# Substitutions in a minibinder against an archaeal OB domain-containing protein

The target was an OB domain-containing protein from Candidatus Woesearchaeota archaeon.

Target sequence: MIDTTLIDKLKALADKEKKIKEYKRRVRIKGIIITKGETQKGNITLIIQNDDGEYKITVLKTHKERFSLAQKFNIKQSVYVEGVAKLRVIICTKLKRLEKGLMQGKQEKLTRYETK

Starting binder: SKLEKLLEKQVDAIIKIVKNSEMVDTLTLGIVMLLNASPKYADRALKALKKAFRNSQDDDAFIEVADYVAAASPEFKDFGKRLRRVVENFDDNQ

The two are predicted to dock like this:
């Protein structure tokens, strides 16, 4: 009844997705922003703390919507982050403010990090 | 009937792929295949997407899916609106 060519195409997409998942470690993190800064190239960095530890997040400037959102974040705000874990950082793929952790935030002055 | 059993087996396979997927291409194709097969699969398709969304928590991807499905046919515009409401009204659970 459903075209078997379409079913085969759907299965091929699912197999491709499985291979992508095998090569990338995706992470989902909730926590409080304890540090906000910038890389030399102007990407935003966040350090997020929760019960499991501290996580360094990079929000790429080329991802206009989530970059713009990250510009409005303040220290002590609760956030949800999805990303791809690299050796030292998590590259942000999704970013949200969490309502329960939101205090009247104080805007911290952004500091530019030097390349290390 | 044999034909109906075959279709339900195909539908079950598509739903299984959709509910376990996080990728826009996979989700969009699977949903369009279900809706093209029959409008009666709309509720099951949405249920599968809710499960997929609970796992992925990717609002942007599922809004894209809603837009692509709505664009695929005038008959699917209401389904796209339903999916947008699911994303907008969903409590963020971990």

All structures were computer models, and all effects on binding were predicted from them, not measured.

## Q10Y and Q94L

The first variant replaced binder Gln10, which hydrogen-bonded from helix 1 to the backbone of target Ile2 and touched Ile2 and Ile7, along with the non-contacting terminal Gln94. The pair was predicted to be damaging. In a shifted pose, Tyr10 lay against target Ile2, Thr4 and Ile7 without the hydrogen bond, suggesting that aromatic packing was a poor replacement for the amide.

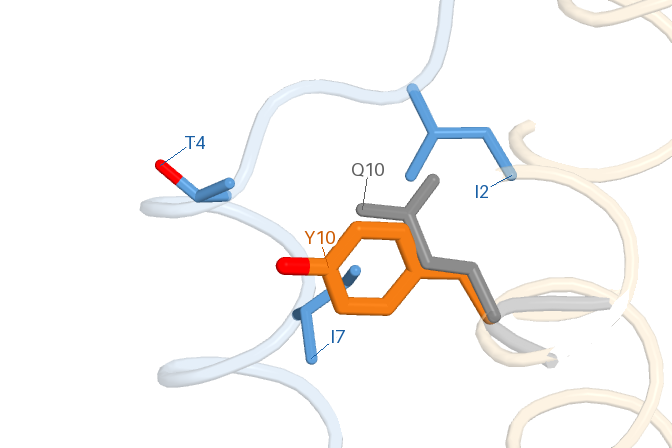
Q10Y with target Ile2, Thr4 and Ile7; old side chains are gray, new ones orange and target residues blue. In every panel, a dashed line is a polar contact in that particular model; the text follows the consensus of the predictions, so the two can differ.

## Q10R and I17V

Binder Gln10 next became arginine, while Ile17, which rested on target Leu10, Lys11 and Ala14, became valine. The predicted effect was damaging. No reliable binding pose emerged, so neither substitution could be singled out.

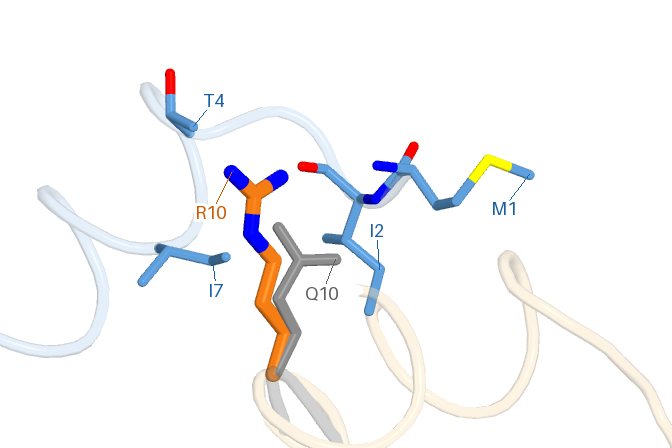
Q10R superposed on the parent pose, with target Met1, Ile2, Thr4 and Ile7.

## L6R

Leu6, in binder helix 1, had no persistent target contact. Arginine here was predicted to be tolerated, and the parent sequence was retained. The pose moved, bringing Arg6 against target Met1 and binder Ile14 against target Ile2, apparently to little benefit.

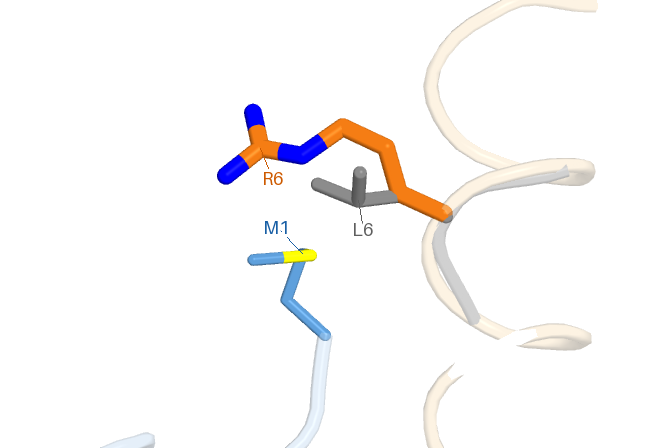
L6R beside target Met1.

## F53Y and Q57E

Neither Phe53 in binder helix 3 nor Gln57 in the following loop steadily touched the target. Their joint substitution was predicted to be advantageous, and this variant became the parent sequence. Tyr53 packed against target Lys41, which also hydrogen-bonded to the binder backbone at Tyr53 and Arg54, while Glu57 met target Ile91. Farther away, binder Glu22 gained a salt bridge to target Lys21. Engaging a second patch of the target probably helped, although the substitutions were not tested separately.

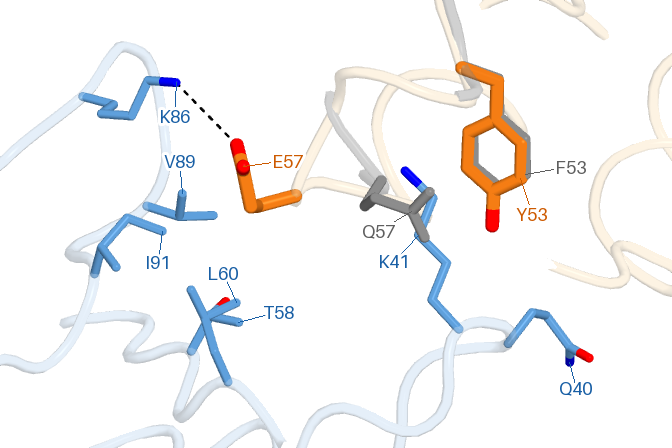
F53Y and Q57E with target residues including Lys41, Thr58, Leu60 and Ile91.

## A37H and E64R

Binder Ala37, which touched target Ile2, became histidine, and Glu64, salt-bridged to target Arg88, became arginine. The combination was predicted to be tolerated but was not kept. His37 reached target Met1 as well as Ile2, whereas Arg64 placed a like charge near Arg88. Extra packing may have offset the repulsion.

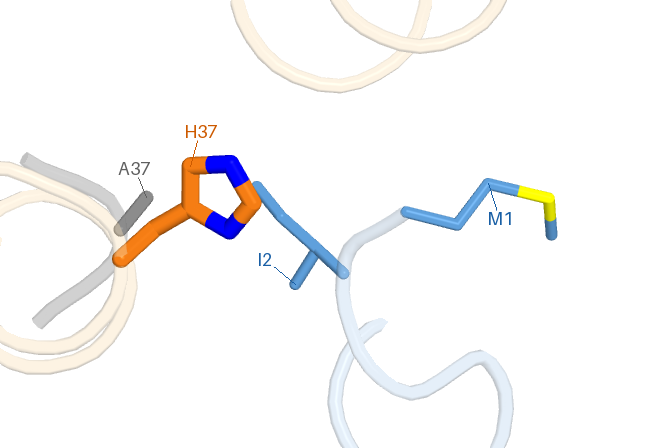
A37H beside target Met1 and Ile2.

## L6R, D25G and T26V

L6R returned with two substitutions in binder helix 2, where Asp25 touched target Leu13 and Thr26 hydrogen-bonded to target Glu17. Predicted to be advantageous, all three were carried forward. Val26 gave up the hydrogen bond and packed against Leu13, which Gly25 only grazed, and Arg6 again met target Met1. Because L6R alone had been neutral in the starting design, the gain plausibly came from presenting leucine with a nonpolar neighbour in place of a charged one.

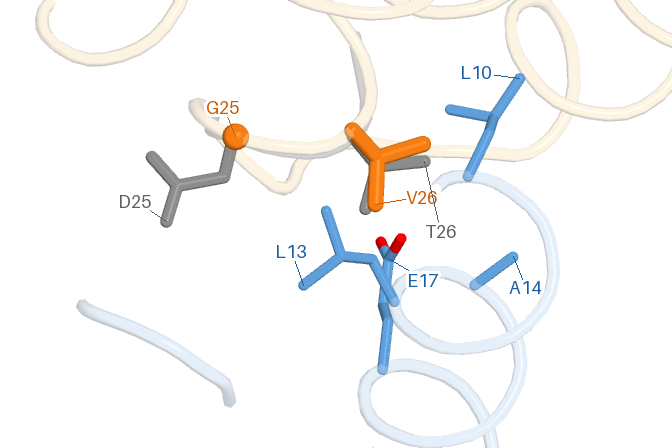
D25G and T26V with target Leu10, Leu13, Ala14 and Glu17.

## L29F and E57Q

This variant altered binder Leu29, which contacted target Lys9 and Leu10, and Glu57, which by now hydrogen-bonded to target Asn43 and lay against Thr58, Leu60 and Ile91. It was predicted to be severely damaging. Phe29 additionally reached target Leu6, but Gln57 disengaged and binder Tyr53 lost its backbone bond to target Lys41. Either the larger ring or the lost charge could have unseated the second patch.

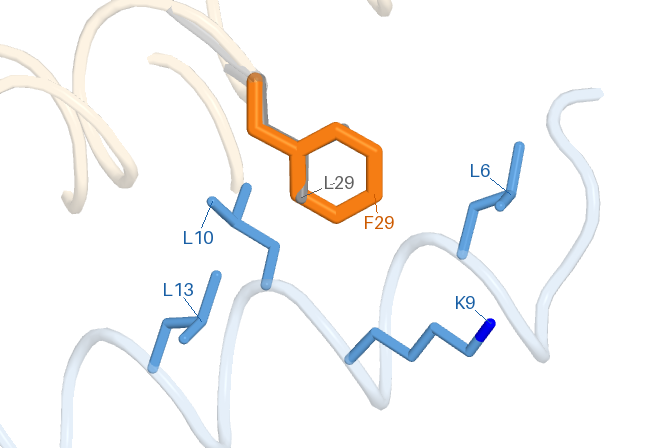
L29F with target Leu6, Lys9, Leu10 and Leu13.

## A13E

Glutamate replaced Ala13, a binder helix 1 residue without a regular target partner. It was predicted to be tolerated, leaving the parent sequence unchanged. Glu13 formed a salt bridge with target Lys11, whose benefit may have been cancelled by the cost of stripping water from both charges.

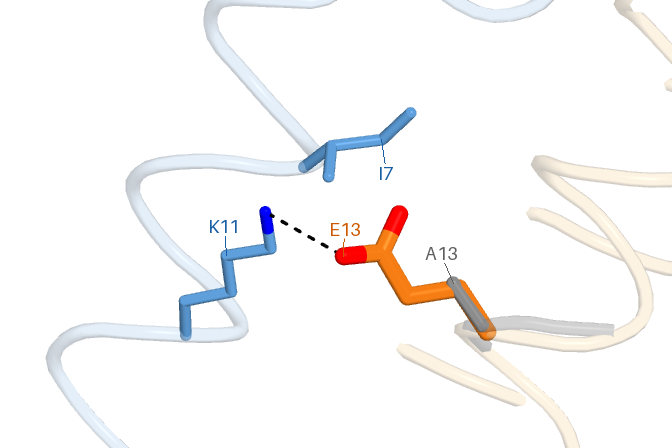
A13E near target Ile7 and Lys11.

## A37I and D60Y

Binder Ala37, beside target Ile2, became isoleucine, and Asp60 in helix 4, salt-bridged to target Lys56, became tyrosine. Together they were predicted to be damaging. Ile37 found no new partner and Tyr60 merely brushed Lys56, making the lost charge pair the likelier cause.

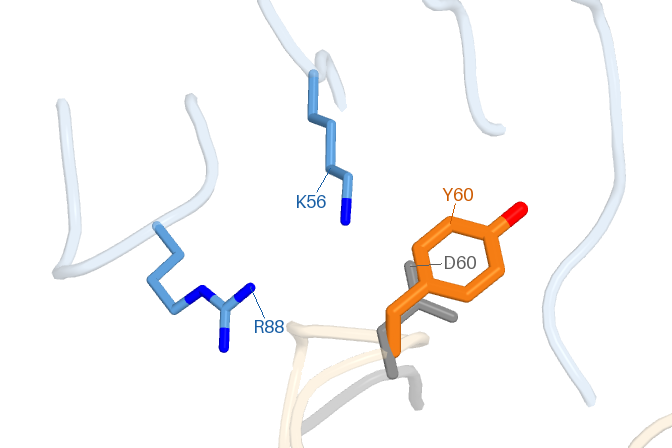
D60Y near target Lys56 and Arg88.

## Y68K

Tyr68, in binder helix 4, made no lasting contact with the target. Its replacement by lysine was predicted to be damaging. Lys68 also stayed clear of the target, yet binder Glu22 lost a salt bridge to target Lys86, and the Tyr53 and Arg54 backbones released target Lys41. The effect was presumably indirect, perhaps through helix packing.

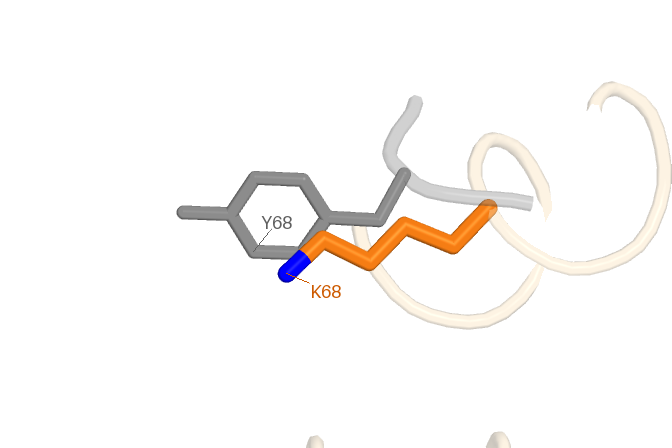
Y68K, with no target residue close enough to draw.

## E57I, D60S and E88A

Three binder acids were replaced: Glu57, which bonded to target Asn43; Asp60, paired with target Lys56; and Glu88 in helix 5, which grazed target Gln40. The variant was predicted to be damaging. The binder repositioned, with Ile57 on target Val84, Ile91 and Thr93, and neither Ser60 nor Ala88 engaged. Hydrophobic contact apparently could not make up for the lost polar interactions.

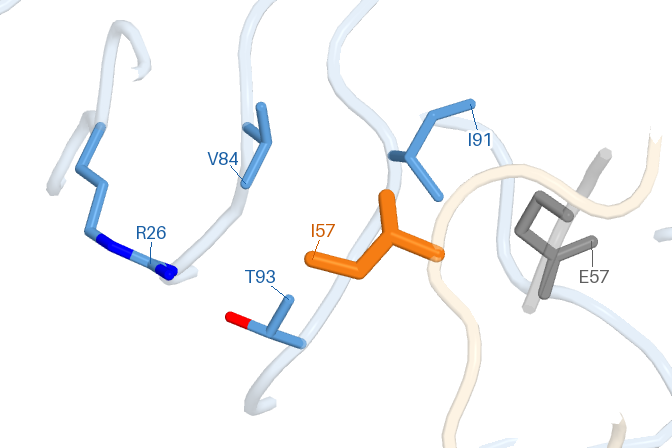
E57I with target Arg26, Val84, Ile91 and Thr93.

## I17V, E57G, F90S and N93H

Binder Glu57 was changed again, together with Ile17 (on target Leu10 and Lys11), Phe90 (on target Lys41) and the non-contacting Asn93. A strongly damaging effect was predicted. Val17 kept only Leu10, Ser90 hydrogen-bonded to Lys41, and Gly57 and His93 scarcely reached the target. Reduced packing and a more flexible loop may both have contributed.

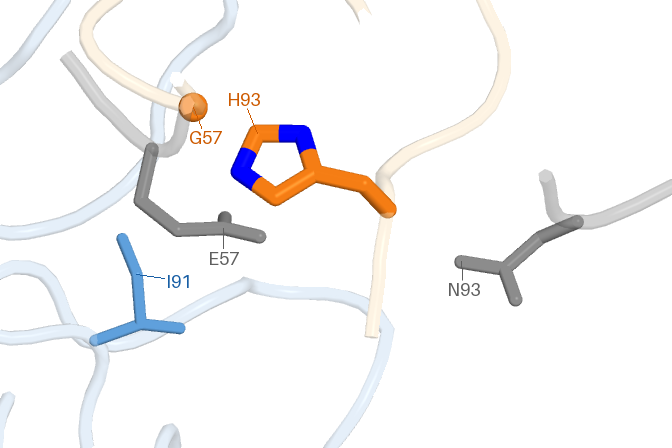
E57G and N93H with target Ile91.

## V26F and D59N

Binder Val26, against target Leu13, became phenylalanine, and Asp59 in helix 4, bonded to the backbone of target Gln40, became asparagine. This pairing was predicted to be severely damaging. Without a dependable pose, crowding by the ring and loss of the charge remained only possible explanations.

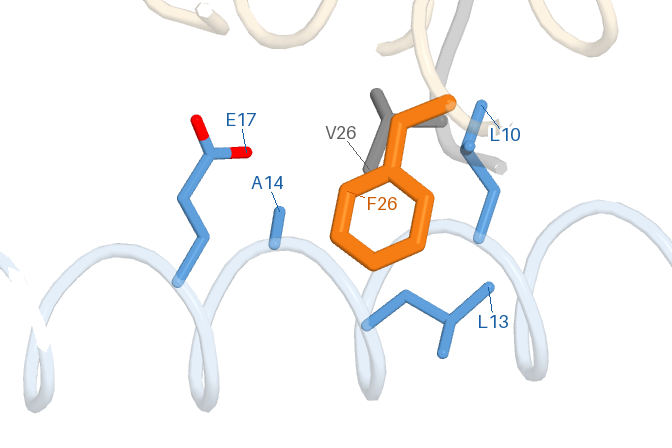
V26F with target Leu10, Leu13, Ala14 and Glu17.

## V18I

Val18, in binder helix 1, lacked any steady target contact. Isoleucine was predicted to be advantageous and entered the parent sequence. Ile18 likewise stayed off the target, but binder Tyr53 and Asp59 gained hydrogen bonds to target Gln40 and Thr39, respectively, while Phe90 left target Lys41. The added carbon may have adjusted the binder's internal packing.

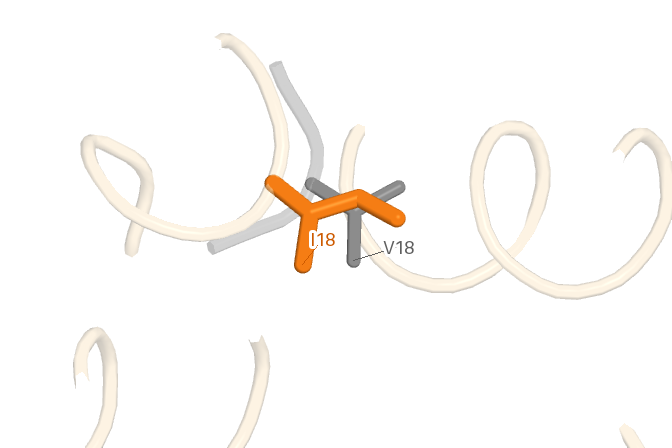
V18I, with no target residue within drawing distance.

## D59Y

Binder Asp59 now hydrogen-bonded to target Thr39 and the backbone of Gln40 and Lys41. Tyrosine in its place was predicted to be highly damaging. Tyr59 held no stable contact, and binder Tyr53 and Arg54 lost their bonds to the same target loop. A compact carboxylate suits backbone amides and hydroxyl groups, and probably anchored this region.

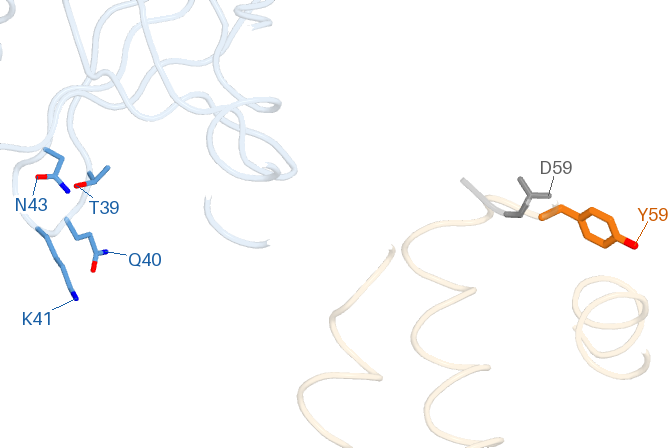
D59Y with target Thr39, Gln40, Lys41 and Asn43.

## S21N, S56D and A61Q

This variant replaced binder Ser21, hydrogen-bonded to target Glu17; Ser56, whose backbone bonded to target Lys41; and Ala61, marginally touching target Arg88. The set was predicted to be severely damaging. The binder could not be placed with confidence, leaving the cause unresolved.

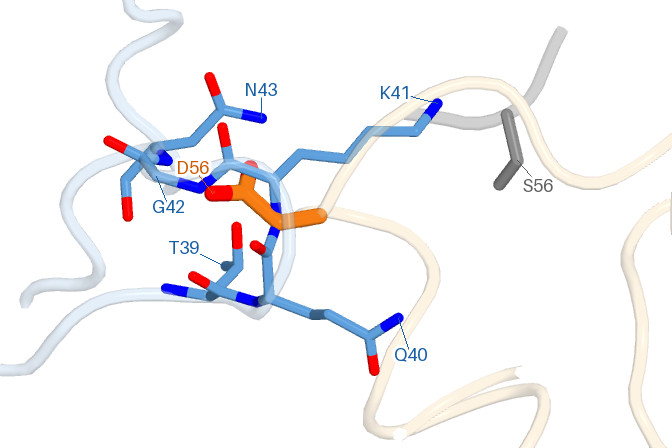
S56D superposed on the parent pose, with target Thr39 through Asn43.

## G30R and D59R

Arginine replaced both binder Gly30, which skimmed target Leu10 from helix 2, and Asp59, the partner of target Thr39 to Lys41. The predicted result was strongly damaging, and no trustworthy pose was obtained. A long cation would plausibly fit poorly beside Lys41, although crowding at position 30 could also have mattered.

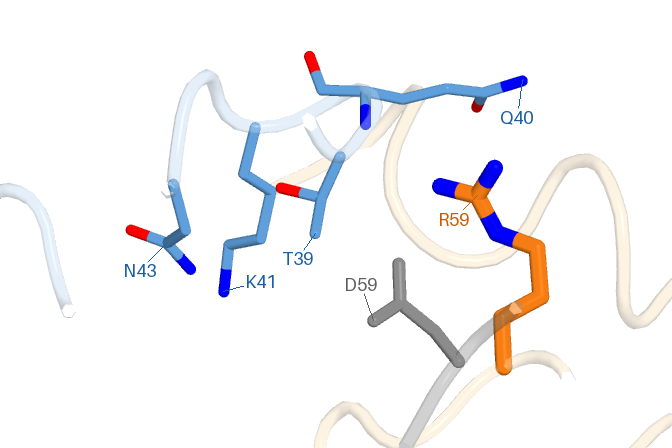
D59R with target Thr39, Gln40, Lys41 and Asn43.

## A13E, N20S, Y68K and N93S

Of these binder positions, only Asn20 in helix 1 touched the target, lightly, at Glu17 and Lys21. The combination was predicted to be advantageous and was kept. The Ser20 backbone hydrogen-bonded to Lys21 and Glu13 paired with target Lys11, while Lys68 and Ser93 remained unengaged. Binder Phe90 regained target Lys41, though Asp59 lost some hydrogen bonding. On an earlier parent sequence A13E had been tolerated and Y68K damaging, so the gain may have reflected N20S, N93S or the changed background.

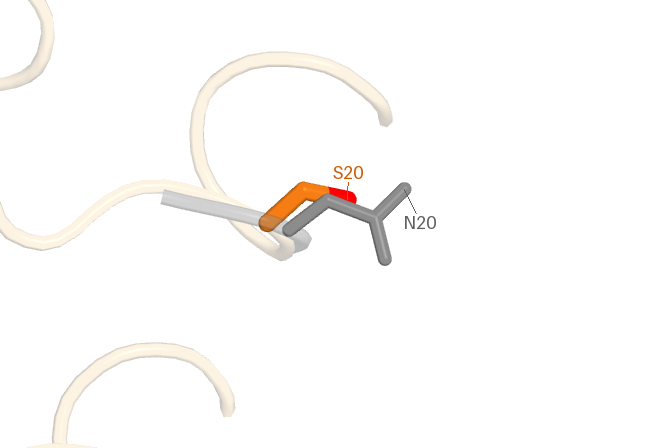
N20S, with no target residue near enough to be shown.

## The resulting design

The best design carried L6R, A13E, V18I, N20S, D25G, T26V, F53Y, Q57E, Y68K and N93S. Its interface was modelled with confidence, and its predicted binding was far better than that of the starting design.

Final binder: SKLEKRLEKQVDEIIKIIKSSEMVGVLTLGIVMLLNASPKYADRALKALKKAYRNSEDDDAFIEVADKVAAASPEFKDFGKRLRRVVENFDDSQ

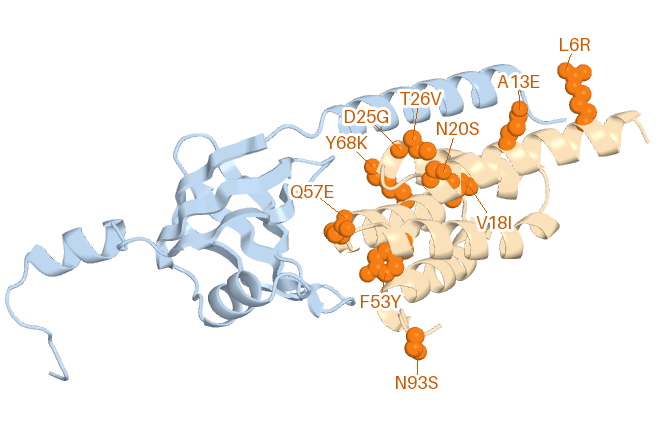
The final complex, with the target pale blue, the binder pale orange and substituted side chains as orange spheres.

The predictions favored a binder spanning two patches. At the first, nonpolar binder residues Leu3, Leu7, Ile14, Ile17, Val26, Leu29, Met33 and Ala37 covered target Met1, Ile2, Leu6, Ile7, Leu10 and Leu13. Polar side chains bordered them, with binder Gln10 bonding to the backbone of target Ile2 and Ser21 to target Glu17.

At the second patch, the predictions favored acidic side chains. Binder Asp59 met the target's Thr39 to Lys41 segment, Glu57 lay across target Thr58, Leu60 and Ile91, and Asp58, Asp60 and the more replaceable Glu64 paired with target Lys56 or Arg88. The binder backbone at Tyr53, Arg54 and Ser56 held target Lys41, and away from the interface isoleucine was preferred to valine at binder position 18.

The clearest change to avoid was tyrosine at binder position 59. Variants that otherwise replaced Asp59, removed Gln10, Glu57 or Asp60, shortened Ile17, or put phenylalanine at 26 or 29 were also disfavored, although each carried several substitutions. An added peripheral contact alone, as with Arg6 or Glu13, brought no predicted gain.